# A minibinder against a Methylobacterium DUF6894 protein

The target was a DUF6894 domain-containing protein from Methylobacterium, possibly a single domain of it. Its site combined a helical face bearing charged and nonpolar side chains with a neighbouring strand and loops.

Target sequence: MCHTPCYLTDTDDGRIFVPGNPVSGFDCPRKARAAADRALGSMTTEVLPGGERHVLRAIVRDEADQVIYEAAVTFAGEWKIPIAA

Starting binder, 68 residues: SSYRKELSKEELDRIAEENPVAREFLEENGDKITRVIAEYDDDEAVIELYDGGYKIIITPDGALQFRL

Computed backbone of the complex, before any changes:
């Protein structure tokens, strides 16, 4: 069980949202943010882009479910030749 | 300034002795883990676990995960 204060890091790869587990939450917002930033980097290597624009998100919330930090990576690709889907 | 190493089960067990977050997770889910990678930076380790559906990131202070 996470002790007070408790911060949770959620992730969202644009197809599924995964909430942080209260059992393994963080007791400091900077620690939760560091973990969120790390997870976001890891998602860029593990999750394939969906189409030409894709957004990956990591979110830190407090015990009142207020979002206190959000980070995102946006993939935006563009064909420079005529290649319609 | 950081490096990554795939861990054996024995290496993971030794890390879990010193990391309560990892130990608790492994007690509940250890038989489902298919791959373990440690990332070391200035004597701190972050453990990345794969269980076939999720990647779980475990720090000394807490954990989170995302869907593969």
């Amino acid at each position: 069980m996470c002790h007070t204060p408790c911060y949770l890091t959620d992730t969202d790869d644009g197809r599924i949202f995964v909430p942080g587990n209260p059992v393994s939450g963080f007791d400091c917002p900077r620690k939760a943010r560091a973990a969120a930033d790390r997870a976001l980097g890891s998602m860029t290597t593990e999750v394939l882009p969906g189409g030409e624009r894709h957004v990956l998100r990591a979110i830190v919330r407090d015990e009142a479910d207020q979002v206190i930090y959000e980070a995102a990576v946006t993939f935006a690709g563009e064909w420079k030749i005529p290649i319609a889907a | 300034s950081s490096y990554r190493k795939e861990l054996s089960k024995e290496e993971l067990d030794r890390i879990a002795e010193e990391n309560p977050v990892a130990r608790e997770f492994l007690e509940e889910n250890g038989d489902k883990i298919t791959r373990v990678i440690a990332e070391y930076d200035d004597d701190e380790a972050v453990i990345e676990l794969y269980d076939g559906g999720y990647k779980i990131i475990i720090t000394p202070d807490g954990a989170l995960q995302f869907r593969l």

All structures and outcomes described here were predicted by computation, and none was measured. Each variant was made from, and compared with, the parent sequence, meaning the best design at that point.

## The binder's sheet and adjoining loop

S2I+K55I+L64I was predicted to impair binding severely. Binder Lys55 had made a salt bridge with target Glu46 and a hydrogen bond with Ser42, while binder Leu64 had rested on target Thr9, Ala35 and Ala39. Binder Ser2 had no steady contact. Isoleucine cannot make lysine's polar bonds, a possible cause, but the variant could not be placed reliably on the target.

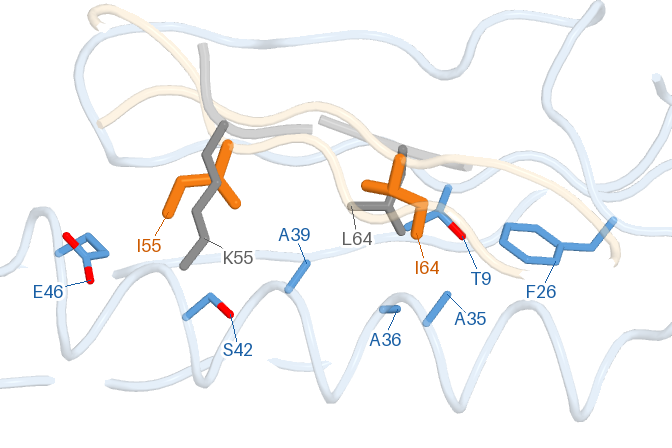
L64I and K55I near target Thr9, Ala35, Ala39, Ser42 and Glu46, with old side chains gray, new ones orange and target residues blue. Throughout, dashed lines are the polar contacts of just the one model drawn; the text goes by what most predictions agree on, which may be fewer bonds.

E24R+D61Y gave a predicted gain and became the parent sequence. In the binder's loop, Tyr61 still lay against target Lys31 but gave up aspartate's salt bridge. Binder position 24, in the second helix, lost a faint contact with target Val23. An aromatic ring may suit lysine's hydrocarbon stem, although this variant did not separate the substitutions.

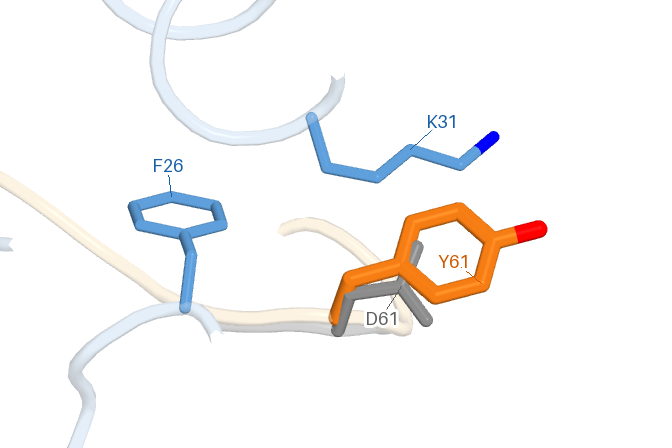
D61Y beside target Phe26 and Lys31.

Y50K+L64Y brought a large predicted loss, with no dependable model of the complex. Binder Tyr50, in the third strand, had lain against target Glu46 and hydrogen-bonded to it. Removing that ring, or crowding target Thr9, Ala35 and Ala39 with a new one at binder position 64, could have been responsible.

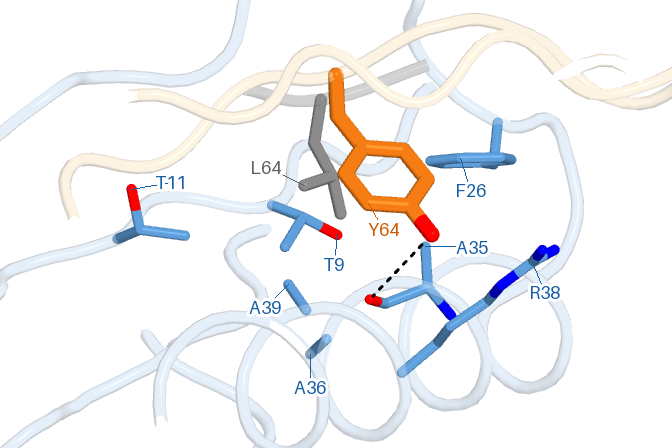
L64Y among target Thr9, Phe26, Ala35 and Ala39.

L64A alone was predicted to improve binding and was kept. On the binder's fifth strand, alanine retained the contact with target Thr9 but no longer reached Ala35 or Ala39. The smaller side chain may have let the sheet settle more comfortably against the target helix.

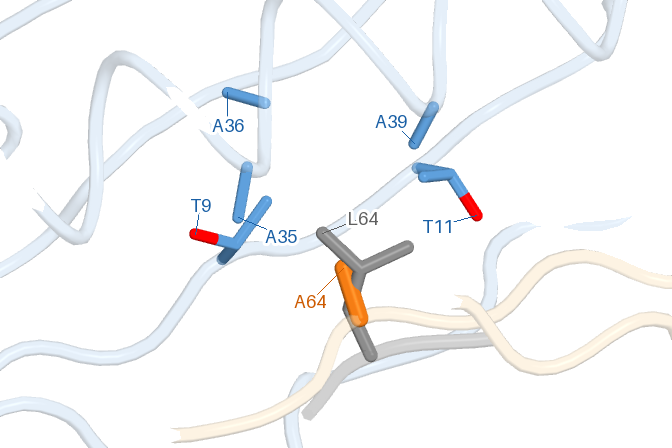
L64A facing target Thr9, Ala35 and Ala39.

E39Y was predicted to be harmful. Binder Glu39, in the second strand, had formed a salt bridge with target Arg38. Tyrosine still touched the arginine, but contact without an opposite charge was apparently a poorer match.

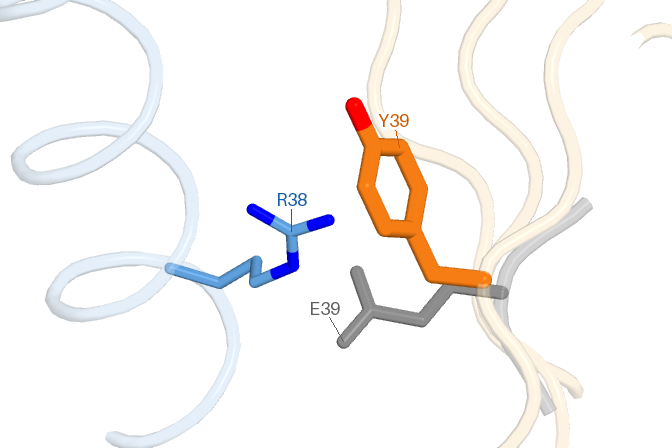
E39Y next to target Arg38.

## The fifth strand and the target loop beside it

For T59V+G62Y, the predicted loss was large and the bound arrangement uncertain. Binder Thr59 had grazed target Phe26, and binder Gly62 had skimmed Ser24, Gly25 and Phe26 of the same target loop. There may have been no room for a ring in glycine's place.

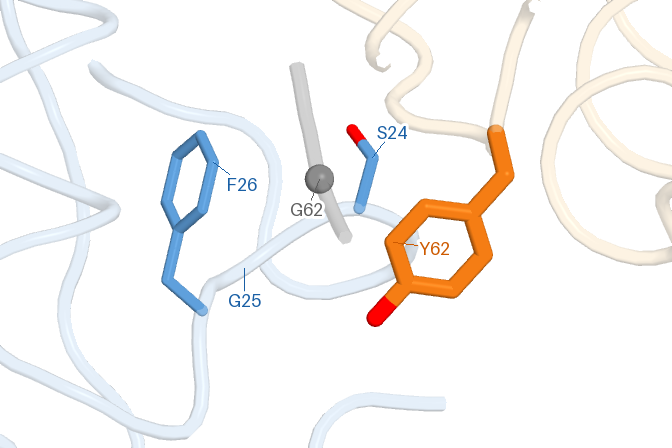
G62Y overlaid on the parent sequence's pose, near target Ser24, Gly25 and Phe26.

A64K was predicted to be very harmful. Binder Ala64 had sat against target Thr9, whereas the lysine variant yielded no trustworthy complex. A long, charged side chain probably fitted badly where even leucine had fared worse than alanine.

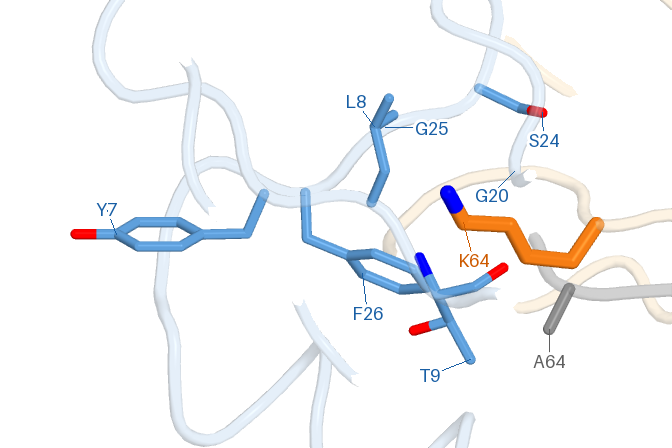
A64K overlaid on the parent sequence's pose, near target Tyr7, Thr9 and Phe26.

E28R+D51A was predicted to be helpful and was carried forward. Binder Arg28, in the second helix, reached target Val23, where glutamate had made no steady contact. Binder position 51 stayed out of contact, and binder Tyr61 now also leaned on target Phe26. Better coverage of this target loop may explain the gain, though neither substitution was tested alone.

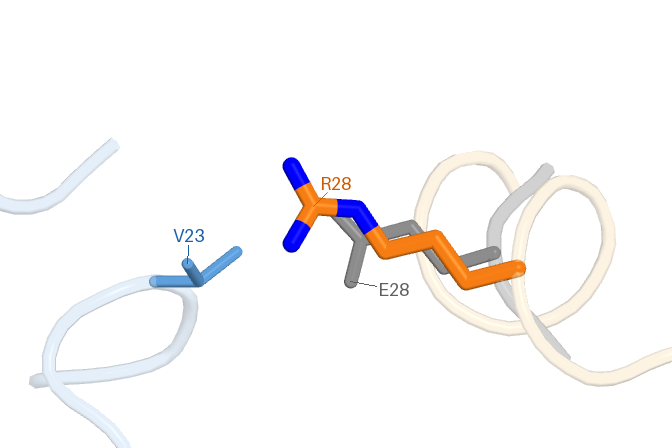
E28R beside target Val23.

## The face against the target helix

V46L+G62R+F66T was predicted to impair binding greatly, and no reliable pose emerged. Binder Val46 had touched target Arg38, and binder Gly62 had bordered the target loop. Binder Phe66 had nestled among target Thr11, Ser42, Met43, Glu46 and Val47. Threonine would fill little of that space, but the bulk added at the other positions could also have mattered.

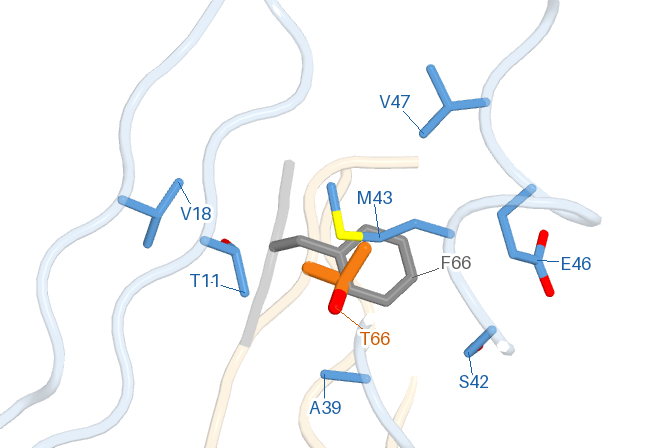
F66T overlaid on the parent sequence's pose, among target Thr11, Ser42, Met43, Glu46 and Val47.

R24E+E39R+F66L also produced a large predicted loss, leaving the binder's placement unresolved. Binder Arg24 had by then been brushing target Met1 and Val23. E39R replaced the partner of target Arg38 with a like charge, and F66L removed the ring from beside target Met43. Repulsion and poorer packing were both plausible causes.

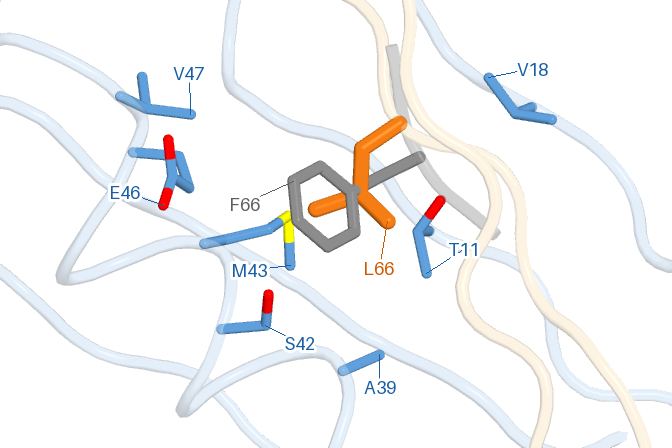
F66L among target Thr11, Ser42, Met43, Glu46 and Val47.

## The rim and the supporting helices

L49T+Y61D was predicted to be strongly harmful. Binder Asp61 regained the salt bridge with target Lys31 and, like tyrosine, touched target Phe26. Binder position 49 had no steady contact in either form. The contacts did not explain the loss, which might reflect the missing ring or a less stable binder fold.

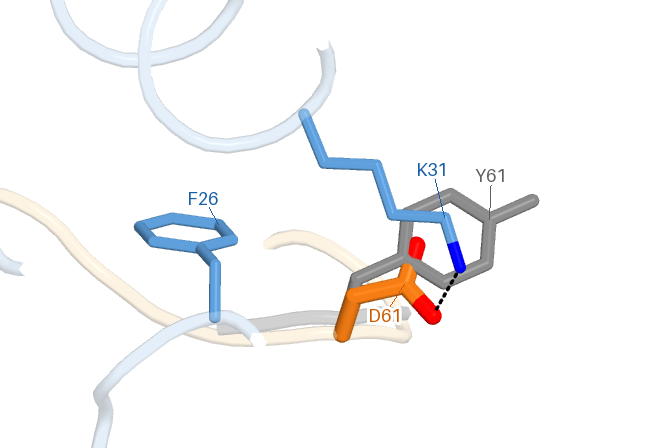
Y61D beside target Phe26 and Lys31.

R14E by itself caused a large predicted loss. Binder Arg14, in the first helix, had no steady target contact, yet the variant gave no convincing complex. The charge reversal may have acted through the binder's fold or overall charge.

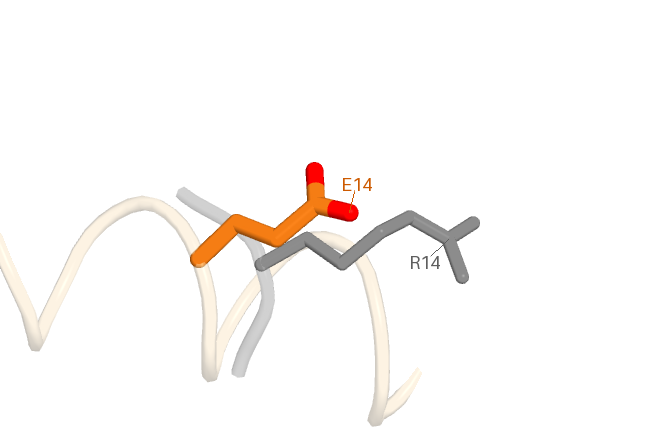
R14E overlaid on the parent sequence's pose, with no target residue close enough to draw.

E39D+R67S was predicted to impair binding sharply, and its contacts could not be established. Binder Arg67 had rested on target Ile16 and made a backbone hydrogen bond with target Arg15. Serine would offer less packing surface there, and the shorter Asp39 of the binder may have struggled to reach target Arg38.

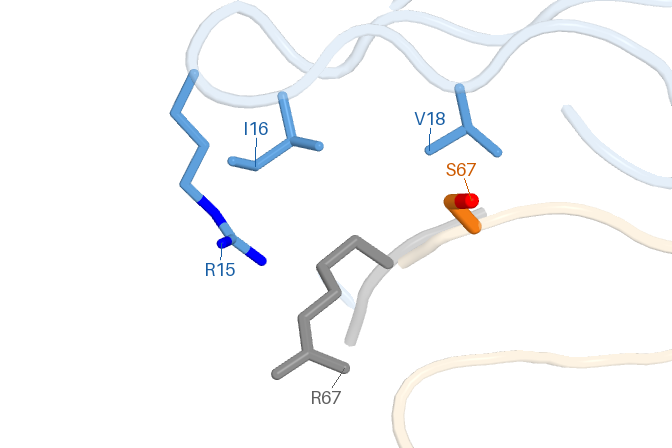
R67S overlaid on the parent sequence's pose, near target Arg15, Ile16 and Val18.

R24E+A63I led to a large predicted loss. Binder Glu24 hydrogen-bonded to the backbone of target Met1, which arginine had only brushed. Binder Ile63 kept alanine's backbone pairing with target Ser24 and added packing there, while binder Gln65 gained contact with target Val18. These added contacts left the loss unexplained.

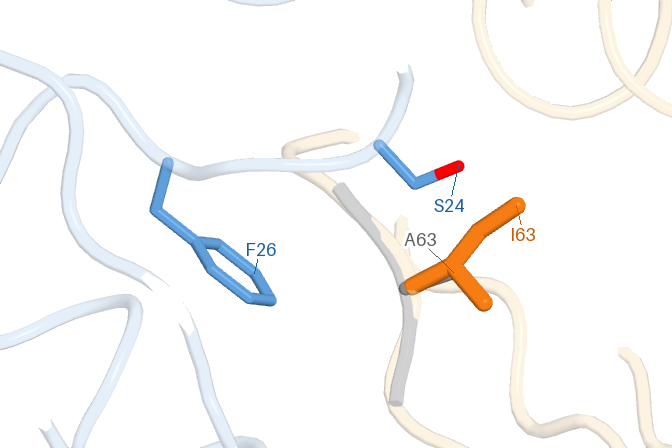
A63I beside target Ser24 and Phe26.

E27A+A45L+I47L was predicted to improve binding and became the parent sequence. None of these positions, in the binder's second helix and third strand, steadily touched the target before or after. Elsewhere, binder Asp41 gained a salt bridge with target Arg38, suggesting that changes within the binder had adjusted how its sheet met the target helix.

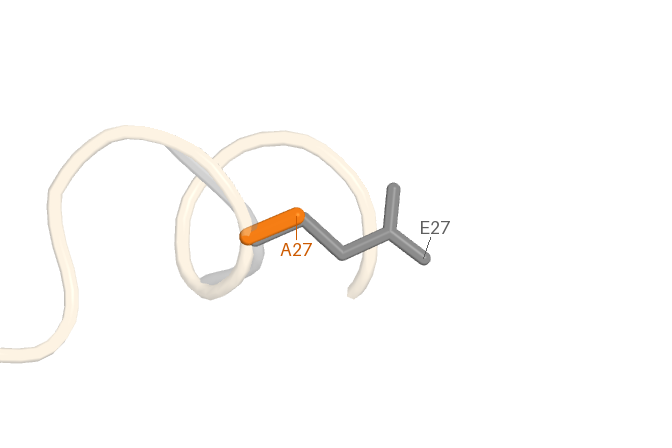
E27A, with no target residue close enough to draw.

## Along the C-terminal strand

F66Y+L68Y came out as a predicted loss. Binder Tyr66 kept phenylalanine's contacts and added hydrogen bonds to target Ser42. However, binder Tyr68 only grazed target Glu46, where leucine had packed, and binder positions 67 and 68 both lost their backbone hydrogen bonds to target Arg15. Loosening of the tail may have outweighed the new bonds.

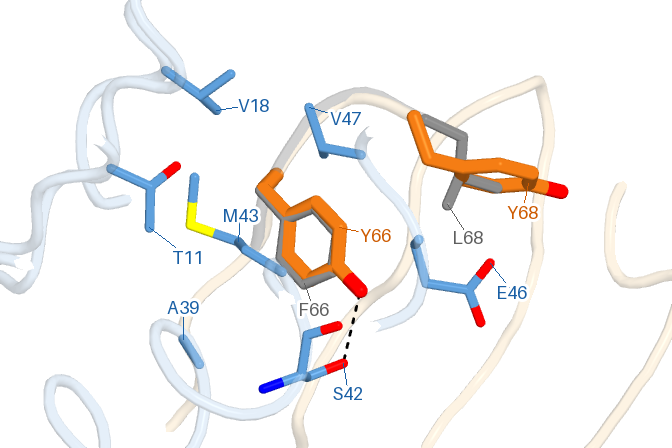
F66Y and L68Y near target Thr11, Ser42, Met43 and Glu46.

A64L+F66L was predicted to be highly harmful. Binder Leu64 recovered its contacts with target Ala35 and Ala39, but binder Leu66 fell short of target Ser42 and Val47. Binder Ile57 left target Arg38, and binder Arg67 lost its backbone bond to target Arg15, with their like charges now close. Extra bulk at one position and less at the other may have shifted the sheet.

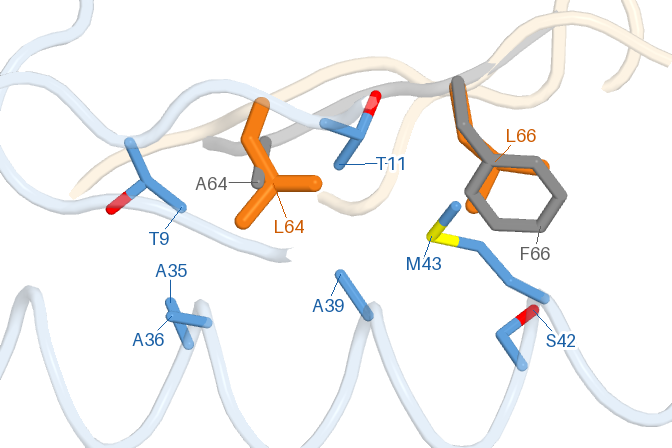
F66L and A64L near target Thr9, Thr11, Ala35, Ala39 and Met43.

G62A alone brought a large predicted loss, with no credible bound pose. Binder Gly62 had lain lightly against target Ser24, Gly25 and Phe26. Even a methyl group may have been too much there, or the backbone may have needed a shape favoured by glycine. Either reading also fitted the tyrosine and arginine variants.

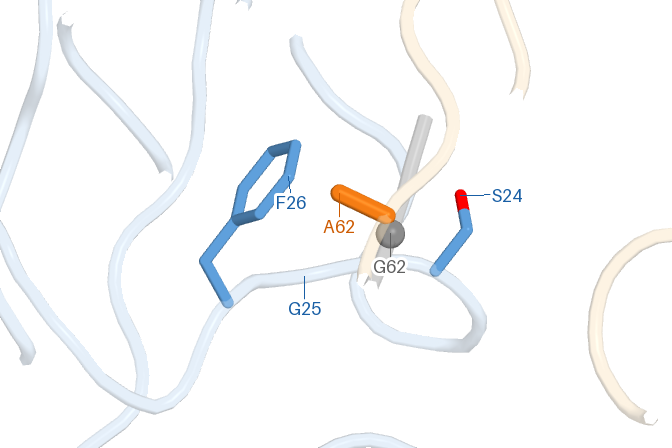
G62A overlaid on the parent sequence's pose, near target Ser24, Gly25 and Phe26.

## The whole interface

The best design carried E24R+E27A+E28R+A45L+I47L+D51A+D61Y+L64A, a large predicted gain over the start, and its interface was modelled with confidence.

Final sequence: SSYRKELSKEELDRIAEENPVARRFLARNGDKITRVIAEYDDDELVLELYAGGYKIIITPYGAAQFRL

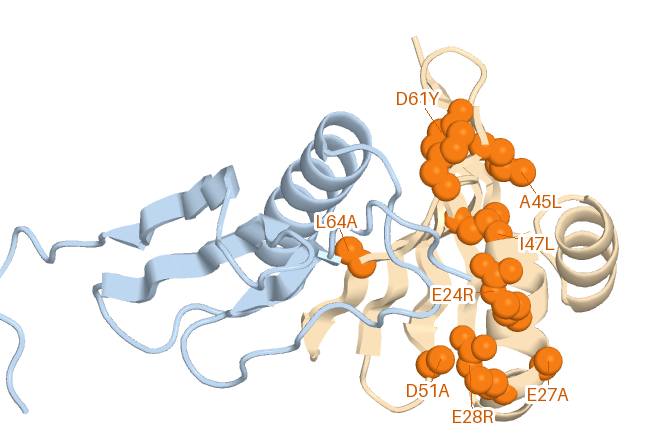
The final complex, with the target pale blue, the binder pale orange and side chains that differ from the start as orange spheres.

The predictions favoured a binder whose last strand made backbone hydrogen bonds to target Ser24, Thr11 and Arg15. Along that strand they preferred glycine at 62, a small alanine at 64 facing target Thr9, and phenylalanine at 66 between target Thr11 and the helix. Binder Arg67 and Leu68 held the tail against target Ile16 and Glu46, respectively.

Around this centre, the favoured design met target Arg38 with acidic Glu39 and Asp41 and nonpolar Val46 and Ile57. It paired target Glu46 with binder Tyr50 and Lys55. An aromatic residue at binder position 61 and arginines at 24 and 28 accompanied predicted gains, though none was isolated.

The predictions argued against enlarging binder positions 62 or 64, removing the acid at 39, or reversing the charge of Arg14. Every variant replacing binder Phe66 also fared worse, always alongside other substitutions. Overall, they favoured a close fit along the strand over simply adding contacts.